The target is a DUF600 family protein from Bacteria, a family named for a domain of unknown function; the chain used here may be one domain of a longer protein. Every statement about binding in this text rests on computed interface scores, and every structure is a prediction; nothing has been measured.

Target sequence: MSDIREDKNTLNGMFQELSNVIVPSLPAEWIKIVAGYFIETESKVSHFQLFVLNENDDDYLDLVKESWESDKYDNAIVDAEDVCKKIHEICCKVGDDWSMMTFVVECDGAYNVDYSYEPIKSYDARYLLDWQSSYLA

The binder is a minibinder of 93 residues. Each mutant described below is built on the best design found up to that point, called the working design.

Starting binder sequence: MKKLKIYVTSKSPNLIADVIKKVLKLFKDYRKYFIILELPDGEVYEILILVKDNGDAIYTIKPAGQENYISYSLDGEDIKDVDVDITVEEVEE

In silico complex, binder last:
């Protein structure tokens, strides 16, 4: 049986690692990171979203979209998704099989993690539109 | 970044994912791919692939002429079992 306290310490370390793999790629004026990791309920196919708000910008920068034009964020994207995958694996081992995880971190180091258990259907992107409306407004 | 133009002559339930796996099976030396994929029905997709050191990947699919995209994670173990026929044109990079 896993020790719940040890699992919580491991997860805290992994959330710090998630921030640590993203921040070095960002400009100094970043103020907020929003990352989302999503698991389709039946297929177990996963999806990843990564957004950054910079000082004096009104809109979030979509780092995955930026990879079409630049290599600048490629390492942040792949490393962050890998950490999210590992976080999900750890949570599943203790019976916490969420379908959506949202990680929000601010430039002062404060972070928040939200979980959702709503089913995600294959070939239905409505959950992503809803998620973006909730977290990127 | 490796740029490819790909034509598919076969059908399958997960055709786009199978094409991506085939590309990663055939082209092992790159960490980033840009693909223009033409399906048998004439639909065209733009696909971006980011490859991790362990062989896993993230790929992003965008229908040609549209700005919306969906990104997916890919397990490197799934690459071994792919069997799809593709025609590949390498674009200079």
């Amino acid at each position: 049986m896993s020790d719940i306290r040890e699992d919580k310490n491991t997860l805290n370390g992994m959330f710090q690692e998630l921030s640590n793999v993203i921040v070095p790629s960002l400009p100094a004026e970043w103020i907020k990171i929003v990352a989302g990791y999503f698991i389709e309920t039946e297929s177990k196919v996963s999806h990843f979203q990564l957004f950054v708000l910079n000082e004096n910008d009104d809109d979030y920068l979509d780092l995955v979209k930026e990879s079409w034009e630049s290599d600048k964020y490629d390492n942040a994207i792949v490393d962050a998704e890998d950490v999210c995958k590992k976080i999900h694996e750890i949570c599943c081992k203790v019976g916490d099989d969420w379908s959506m995880m949202t990680f929000v971190v601010e430039c002062d180091g404060a972070y928040n993690v939200d979980y959702s258990y709503e089913p995600i259907k294959s070939y239905d992107a409505r959950y992503l539109l809803d998620w973006q409306s909730s977290y990127l407004a | 970044m490796k740029k490819l133009k790909i034509y598919v002559t076969s059908k399958s339930p997960n055709l786009i994912a199978d094409v991506i796996k085939k590309v990663l099976k055939l082209f092992k030396d790159y960490r980033k791919y840009f693909i223009i994929l033409e399906l048998p029905d004439g639909e065209v997709y733009e696909i971006l692939i980011l490859v991790k050191d362990n062989g896993d990947a993230i790929y992003t699919i965008k229908p040609a002429g549209q700005e919306n995209y969906i990104s997916y994670s890919l397990d490197g173990e799934d690459i071994k079992d792919v069997d799809v026929d593709i025609t590949v044109e390498e674009v200079e990079e």

The site on the target combines a helical face with the edge of a strand. The helical part, from V64 to K85, offers a greasy surface (V64, W68, I77, V78) beside a dense set of acids (E69, D71, D74, E81, D82), with K65 and K85 as basic exceptions. The strand runs from V45 to Q49, and D62, S70 and Y123 lie in loops. In the starting design, the binder's strand 2 places K32 among the target's acids and F34 on W68. Strand 3 contributes L48, L50 and K52, strand 4 contributes D56, I58, T60 and K62, and strand 5 pairs with the target strand through S71 and S73.

The first mutant carries K62R and Y72G. K62, on strand 4, lies against the target's W68, while Y72, on strand 5, packs against V45 and H47. Predicted affinity is higher, and both substitutions enter the working design. R62 still rests on W68, and G72 makes only slight contact with V45, S46 and H47. Nearby, the side chain of S73 now bonds to the backbone of S46, and T60 gains a hydrogen bond to W68. Removing the bulky tyrosine may let the strand edge settle closer, though the two substitutions are not separated.

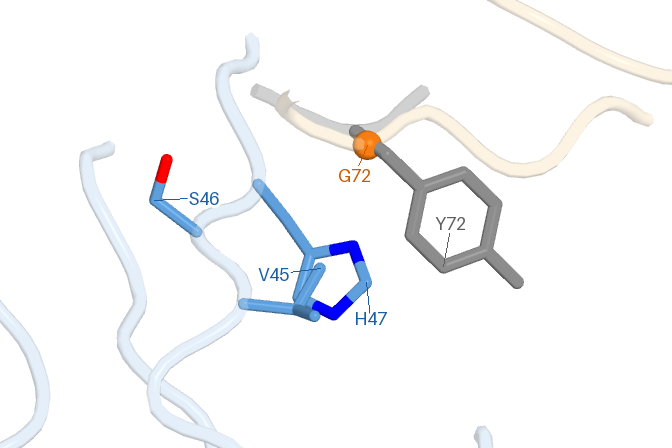
Close-up of Y72G beside target residues V45, S46 and H47, with the old side chain in gray, the new one in orange and the target in blue. Each close-up shows one of several predicted models, with close polar atoms joined by dashes; only those that persist from model to model count as bonds in the text.

Next come L48R and I61L. L48, on strand 3, packs against S67 and W68; I61, on strand 4, only grazes W68. The mutant scores level with the working design, which stays unchanged. R48 keeps W68 but gives up S67, and L61 reaches Y123. Y69 picks up contacts with Q49 and W68, while K32, F34 and E46 each lose a packing contact. These gains and losses probably offset one another.

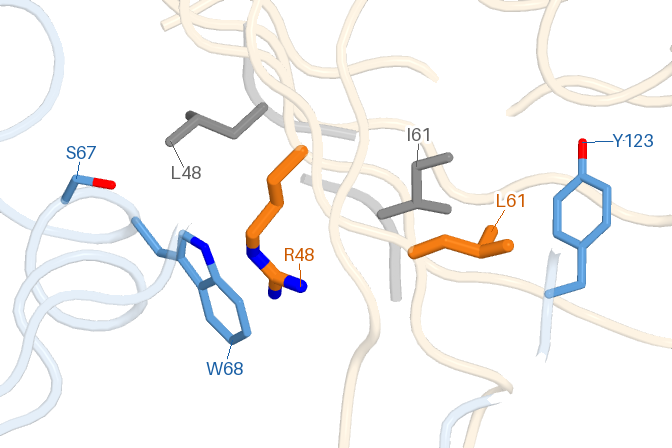
Close-up of L48R and I61L with target residues S67, W68 and Y123.

K32Q and R62L are then made together. K32, on strand 2, forms salt bridges with the target's D71 and D74 and reaches the backbone of S67 and S70; R62 packs on W68. The modelled interaction gets far weaker, and neither substitution is kept. The prediction settles on no reliable pose, so there are no new contacts to read. Glutamine is neutral and cannot replace lysine's salt bridges, which is a likely part of the loss, but R62L may share in it.

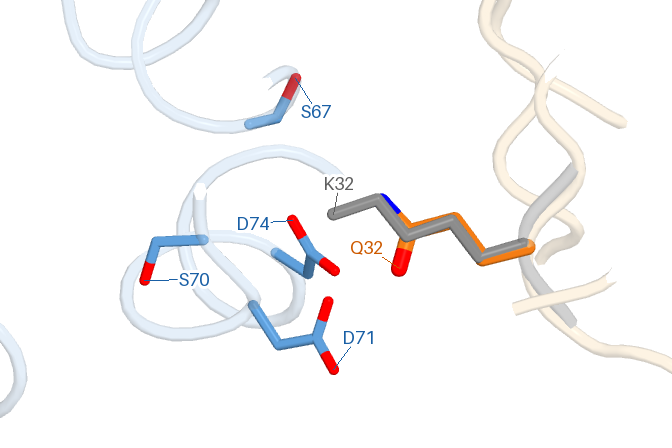
Close-up of K32Q, laid onto the pose of the earlier design, with target residues S67, S70, D71 and D74.

The following mutant pairs L50R with S73T. L50, on strand 3, packs against D74, I77 and V78, and S73, on strand 5, hydrogen-bonds to S46 through both backbone and side chain. It scores far below the working design, which is retained. Again the model cannot place the binder with confidence. A long charged side chain is probably a poor substitute for leucine against I77 and V78, although the contribution of S73T is unknown.

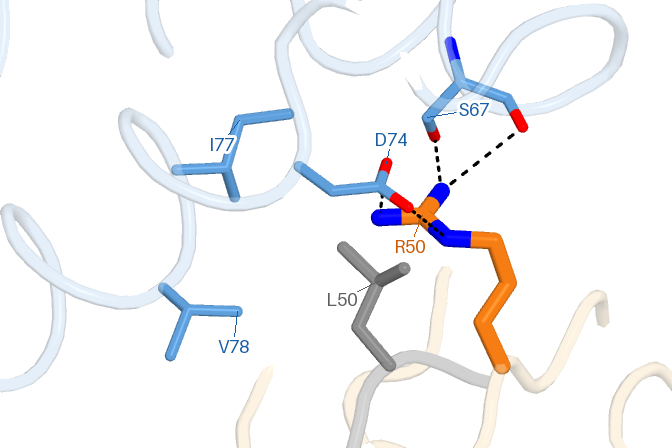
Close-up of L50R with target residues S67, D74, I77 and V78.

A triple mutant has K32Y, I47V and R62H. K32 holds the same acids and backbone positions as before, I47 on strand 3 barely meets W68, and R62 lies on W68. Predicted affinity is far lower, and the working design stands. The binder adopts a different pose, in which Y32 packs on W68 while V47 and H62 have no lasting contact with the target. Tyrosine can stack on an aromatic neighbor but has no positive charge for D71 and D74, which may be why the original arrangement is lost.

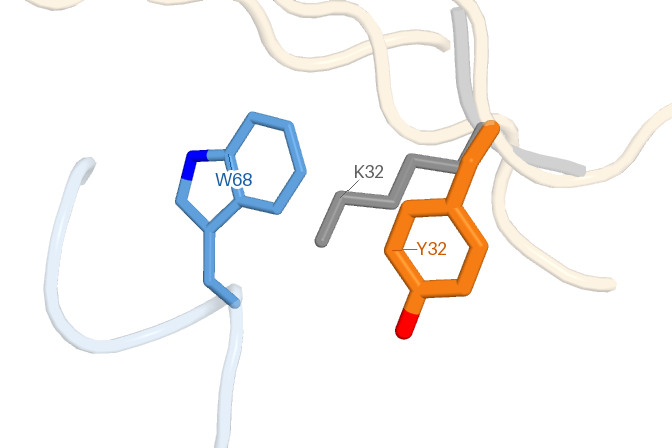
Close-up of K32Y, with the old binder laid onto the new pose, and target residue W68.

R62K and G72K follow. R62 packs on W68, and G72 lightly touches V45, S46 and H47. The score is essentially the same as that of the working design, so neither change is adopted. K62 packs on W68 just as arginine does. K72 forms a salt bridge with the target's E40 and packs on V45 and H47, while E67 lets go of K65. The new charge pair apparently adds little overall, perhaps because it is exposed to water at the edge of the site.

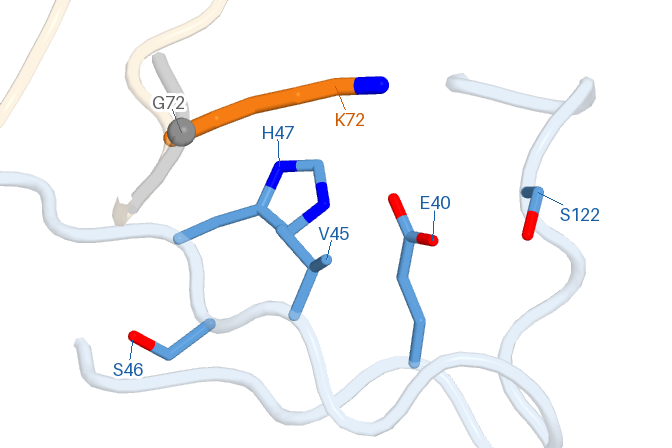
Close-up of G72K with target residues E40, V45, S46, H47 and S122.

In the next mutant, L50F is combined with K52R. L50 fills the space by D74, I77 and V78; K52, also on strand 3, packs on V78 and forms salt bridges with E81 and D82. The modelled interaction becomes far weaker, leaving the working design as it was. No dependable pose emerges. Arginine keeps the positive charge, so the larger phenylalanine is the more obvious suspect, but the pair cannot be split.

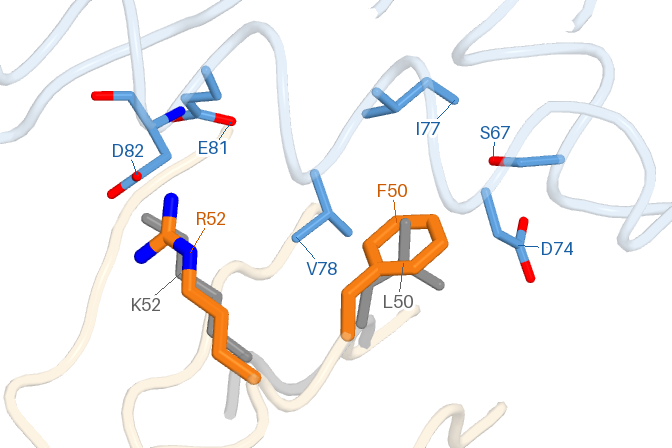
Close-up of L50F and K52R with target residues S67, D74, I77, V78, E81 and D82.

K52M and T60V are tried together. K52 has the contacts just described, and T60, on strand 4, both packs on W68 and hydrogen-bonds to it. The mutant ranks far below the working design and is set aside. M52 still packs on V78 but no longer pairs with E81 and D82. V60 touches V64 and W68, K32 gains S67, and Y69 loses K65. The uncharged methionine leaves two target acids without a partner, a plausible reason for much of the drop.

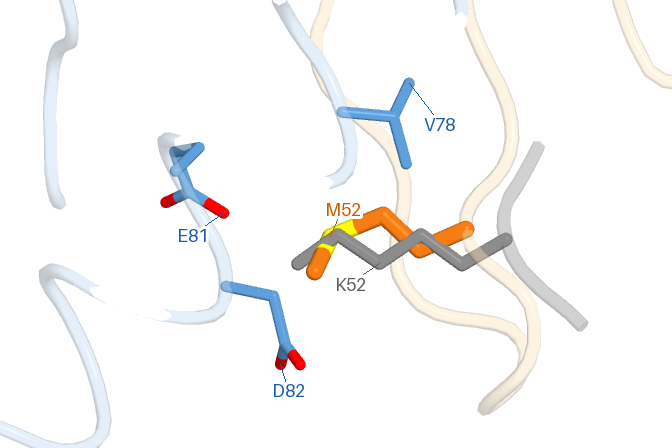
Close-up of K52M with target residues V78, E81 and D82.

Another triple mutant contains K32Q, L48R and I58L. K32 serves the acids D71 and D74, L48 packs on S67 and W68, and I58, on strand 4, packs on V78 and E81. Predicted affinity falls far below that of the working design, which remains in place. The pose is unreliable, so individual contacts cannot be compared. The missing charge at position 32 is again a reasonable suspect, since L48R scored level in its earlier pairing.

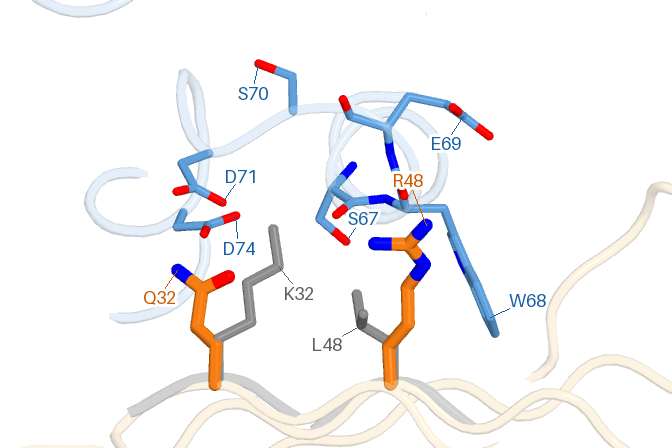
Close-up of K32Q and L48R, laid onto the pose of the earlier design, with target residues S67, W68, E69, S70, D71 and D74.

K32Y returns, now with I58S and G72S. The old residues are the lysine among the acids, the isoleucine against V78 and E81, and the glycine beside the target strand. The modelled interaction is much weaker, and none of the three is carried forward. No trustworthy placement is found. Besides the charge lost at position 32, serine offers far less greasy surface than isoleucine to V78; either could contribute.

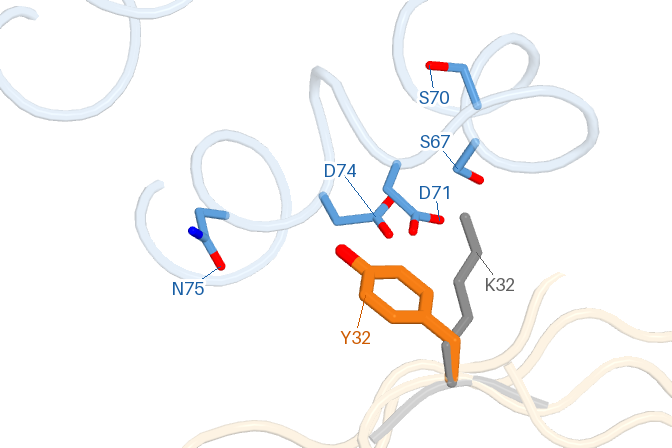
Close-up of K32Y, laid onto the pose of the earlier design, with target residues S67, S70, D71, D74 and N75.

T60A and S71T make up the following mutant. T60 packs on W68 and hydrogen-bonds to it; S71, on strand 5, bonds to H47 through its backbone and to the backbone of F48 through its side chain. This mutant scores above the working design, and both substitutions are kept. A60 still packs on W68 without the hydrogen bond, and T71 preserves both of the bonds serine made. The listed contacts therefore do not explain the gain.

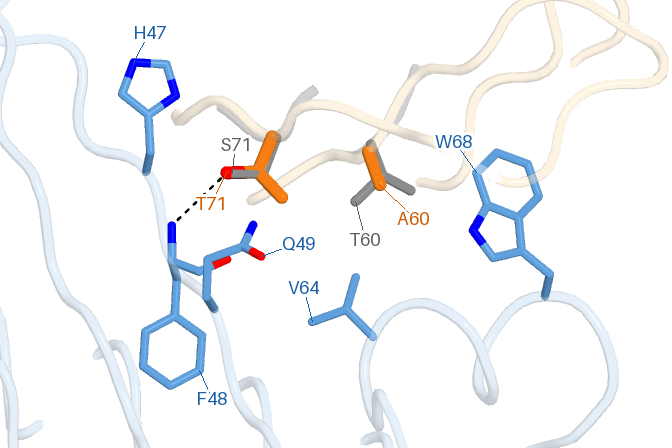
Close-up of T60A and S71T with target residues H47, F48, Q49, V64 and W68.

Next, N14D, K32I and D56T are introduced. N14, in a loop, makes light contact with Y123; K32 binds the acids; D56, on strand 4, forms a salt bridge with the target's K85. Predicted affinity is far lower, and the working design is unchanged. In a shifted pose, D14 bonds to the backbone of S43 but sits close to the like-charged E40 and E42. I32 finds no stable partner, and T56 just brushes V78 and E81. All three substitutions disturb the charge balance with the target, a likely source of trouble that cannot be assigned to one position.

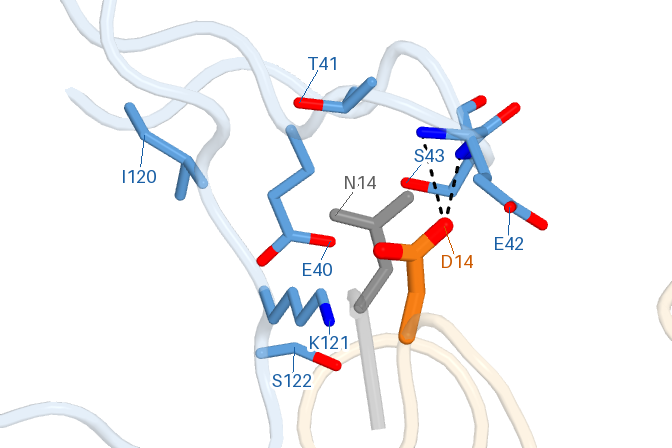
Close-up of N14D, with the old binder laid onto the new pose, and target residues E40, T41, E42, S43, I120, K121 and S122.

Y7I is paired with L48V. Y7, on strand 1, has no lasting contact with the target, and L48 packs on S67 and W68. The score hardly moves, and the working design keeps both old residues. V48 packs on the same two residues as leucine, and I7 stays clear of the target. Y69 gains W68 and T71 gains an additional bond to H47, while the backbone of P13 loses its bond to Y123. Valine thus seems able to stand in for leucine here.

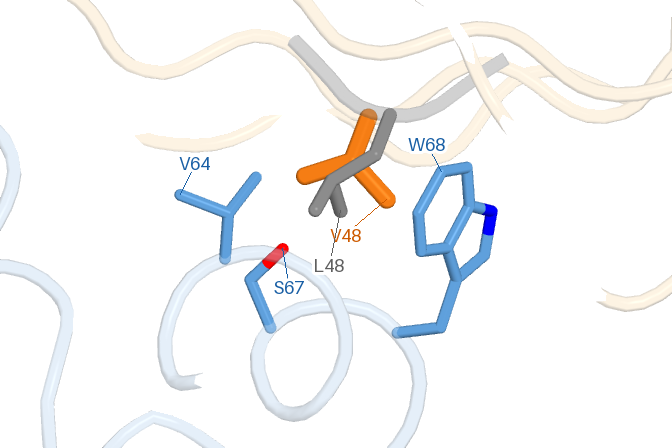
Close-up of L48V with target residues V64, S67 and W68.

L48W, L50V and S73Y come as a set. L48 covers S67 and W68, L50 packs on D74, I77 and V78, and S73 joins the binder to S46 by backbone and side chain. The mutant scores far below the working design, and nothing is adopted. Its pose cannot be trusted. Tryptophan and tyrosine are much larger than the residues they replace, so crowding is a fair guess, with the effect of L50V left open.

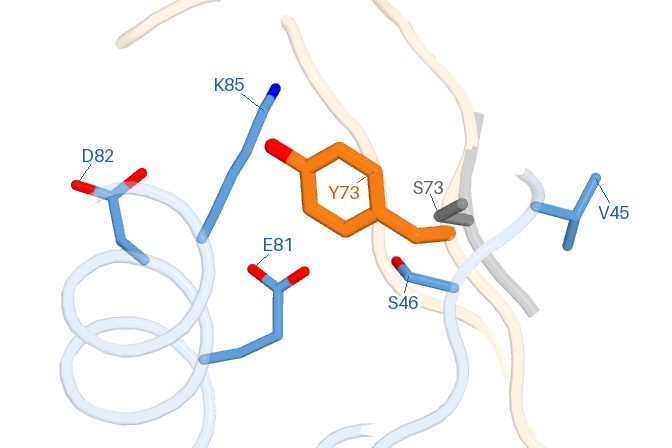
Close-up of S73Y, laid onto the pose of the earlier design, with target residues V45, S46, E81, D82 and K85.

A further mutant joins K28P, L48V and I61V. K28, in a loop, does not touch the target; L48 packs on S67 and W68; I61 meets W68 only faintly. The modelled interaction gets stronger, and all three substitutions pass into the working design. V48 and V61 keep the contacts of the residues they replace, and P28 still has none. Y69 now packs on W68, and T71 exchanges its bond to the backbone of F48 for one to H47. Those same two gains accompanied L48V when the score was flat, so they do not account for the improvement; a more rigid loop from proline is one possibility.

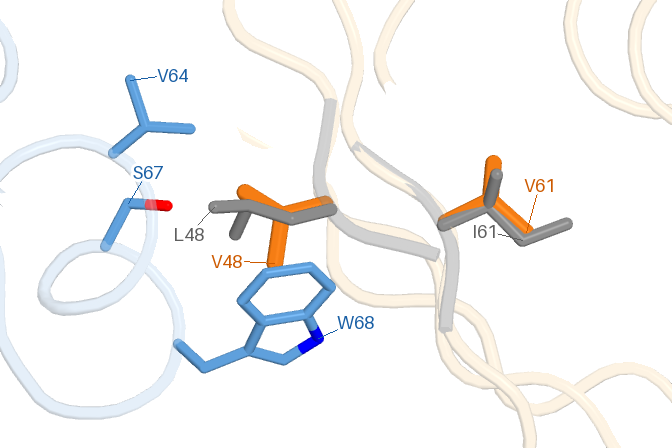
Close-up of L48V and I61V with target residues V64, S67 and W68.

K32M and L50Q are examined next. K32 has its salt bridges to D71 and D74, and L50 its packing against D74, I77 and V78. Predicted affinity is far lower, so the working design is retained. The binder moves to another pose, where M32 packs on W68 and Q50 packs there too, with a hydrogen bond to the backbone of W68. Neither new side chain carries a charge to satisfy the acids, which probably weakens the original placement.

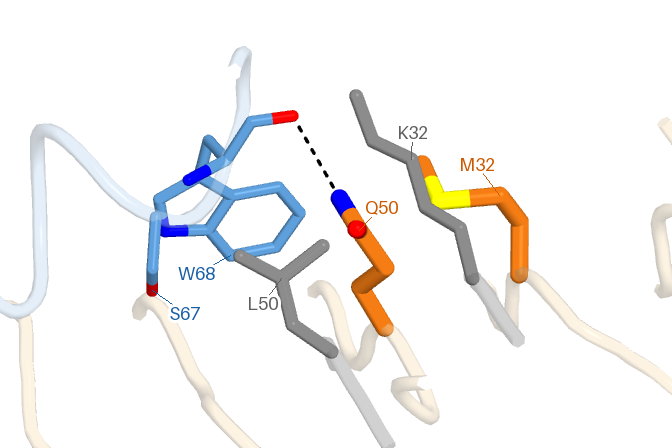
Close-up of K32M and L50Q, with the old binder laid onto the new pose, and target residues S67 and W68.

The next mutant holds D29G, I58L and G72N. D29 is in a loop away from the target, I58 packs on I77, V78 and E81, and G72 lightly touches the strand from V45 to H47. It scores below the working design, by a clear but not extreme margin, and is not kept. L58 retains only E81, N72 has faint contact with V45 and S46, and Y69 loses its bond to Q49. Isoleucine and leucine are equally greasy, so the difference may lie in side-chain shape, though the other two substitutions cloud the picture.

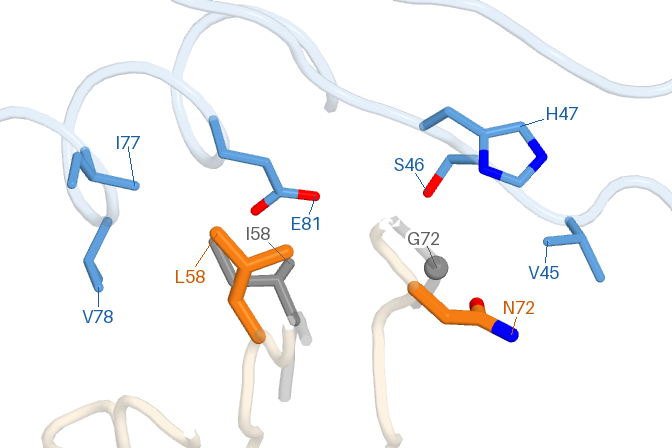
Close-up of I58L and G72N with target residues V45, S46, H47, I77, V78 and E81.

I47Q and V48F are then combined. I47 barely meets W68, and V48 packs on S67 and W68. The modelled interaction gets far weaker, and the working design stays. F48 covers V64 as well as S67 and W68, and M1 and K3 gain contacts with the target, but Q47 touches nothing lasting and D56 loses its salt bridge with K85. The bulk of phenylalanine may push neighboring parts out of place, so that extra local contact comes at a cost.

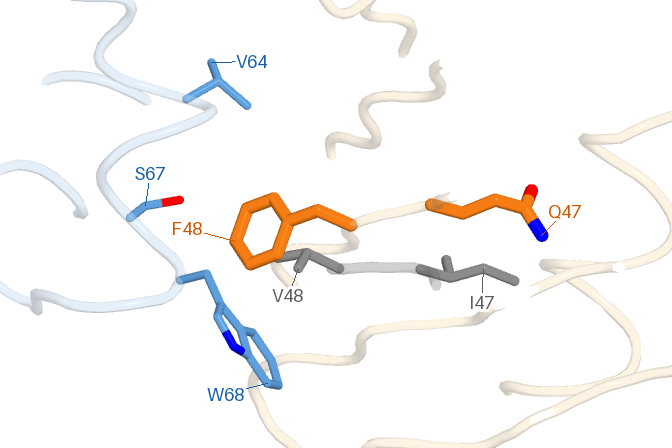
Close-up of I47Q and V48F with target residues V64, S67 and W68.

K32R and R62S form the last mutant. K32 bonds to the backbone of S67 and S70 and pairs with D71 and D74; R62 packs on W68. Predicted affinity is lower, plainly though not drastically, and neither substitution is taken up. R32 keeps both backbone bonds and the salt bridge with D74, but only packs on D71. S62 still touches W68, while E67 loses its salt bridge with K65. Keeping a positive charge at position 32 may limit the damage, although a different partner substitution prevents a direct comparison with the neutral versions.

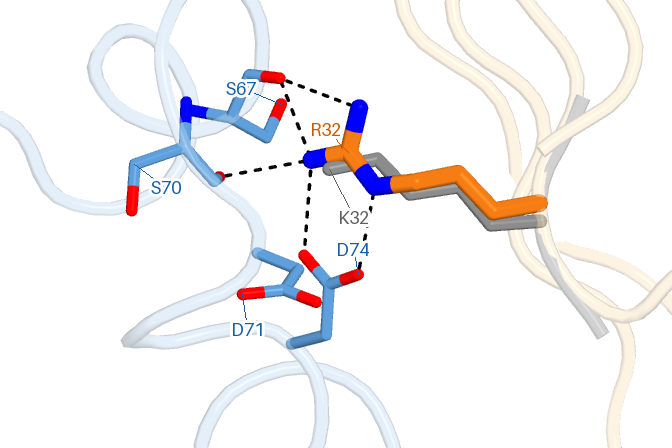
Close-up of K32R with target residues S67, S70, D71 and D74.

The best design overall is therefore the one that gained K28P, L48V and I61V, on top of K62R, Y72G, T60A and S71T. It scores far above the starting binder, and its predicted interface is confident.

Final binder sequence: MKKLKIYVTSKSPNLIADVIKKVLKLFPDYRKYFIILELPDGEVYEIVILVKDNGDAIYAVRPAGQENYITGSLDGEDIKDVDVDITVEEVEE

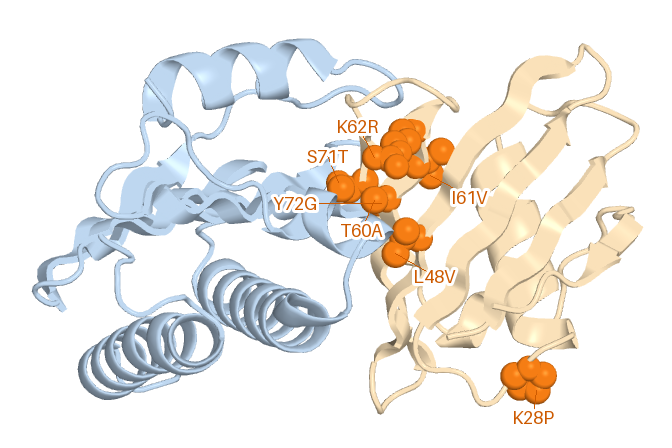
The whole final complex, with the target in pale blue, the binder in pale orange and the side chains that differ from the start as orange spheres.

Taken together, the predictions favor a binder that answers the target's acids with lysines and covers its greasy helix with compact side chains. Position 32 calls for lysine, facing D71 and D74: glutamine, tyrosine, isoleucine and methionine all appear in mutants that score far lower, and arginine in one that scores moderately lower. Lysine at 52, facing E81 and D82, is likewise favored over methionine or arginine, and D56 is worth keeping for K85. Each of these changes came with others, so the size of each effect is uncertain.

Against I77 and V78, the predictions favor leucine at 50 and isoleucine at 58. Every replacement tried at either position, whether charged, polar, larger or merely reshaped, belongs to a lower-scoring mutant. Around W68, small or modest residues do well: valine at 48, alanine at 60, and arginine at 62, where lysine looks equivalent. Phenylalanine or tryptophan at 48 is best avoided. Along the target strand, threonine at 71, glycine at 72 and serine at 73 are the favored set; a lysine at 72 gains a salt bridge but no better score. The broader caution is that added contacts do not guarantee a better prediction, especially when they come with a lost charge pair or a shifted pose.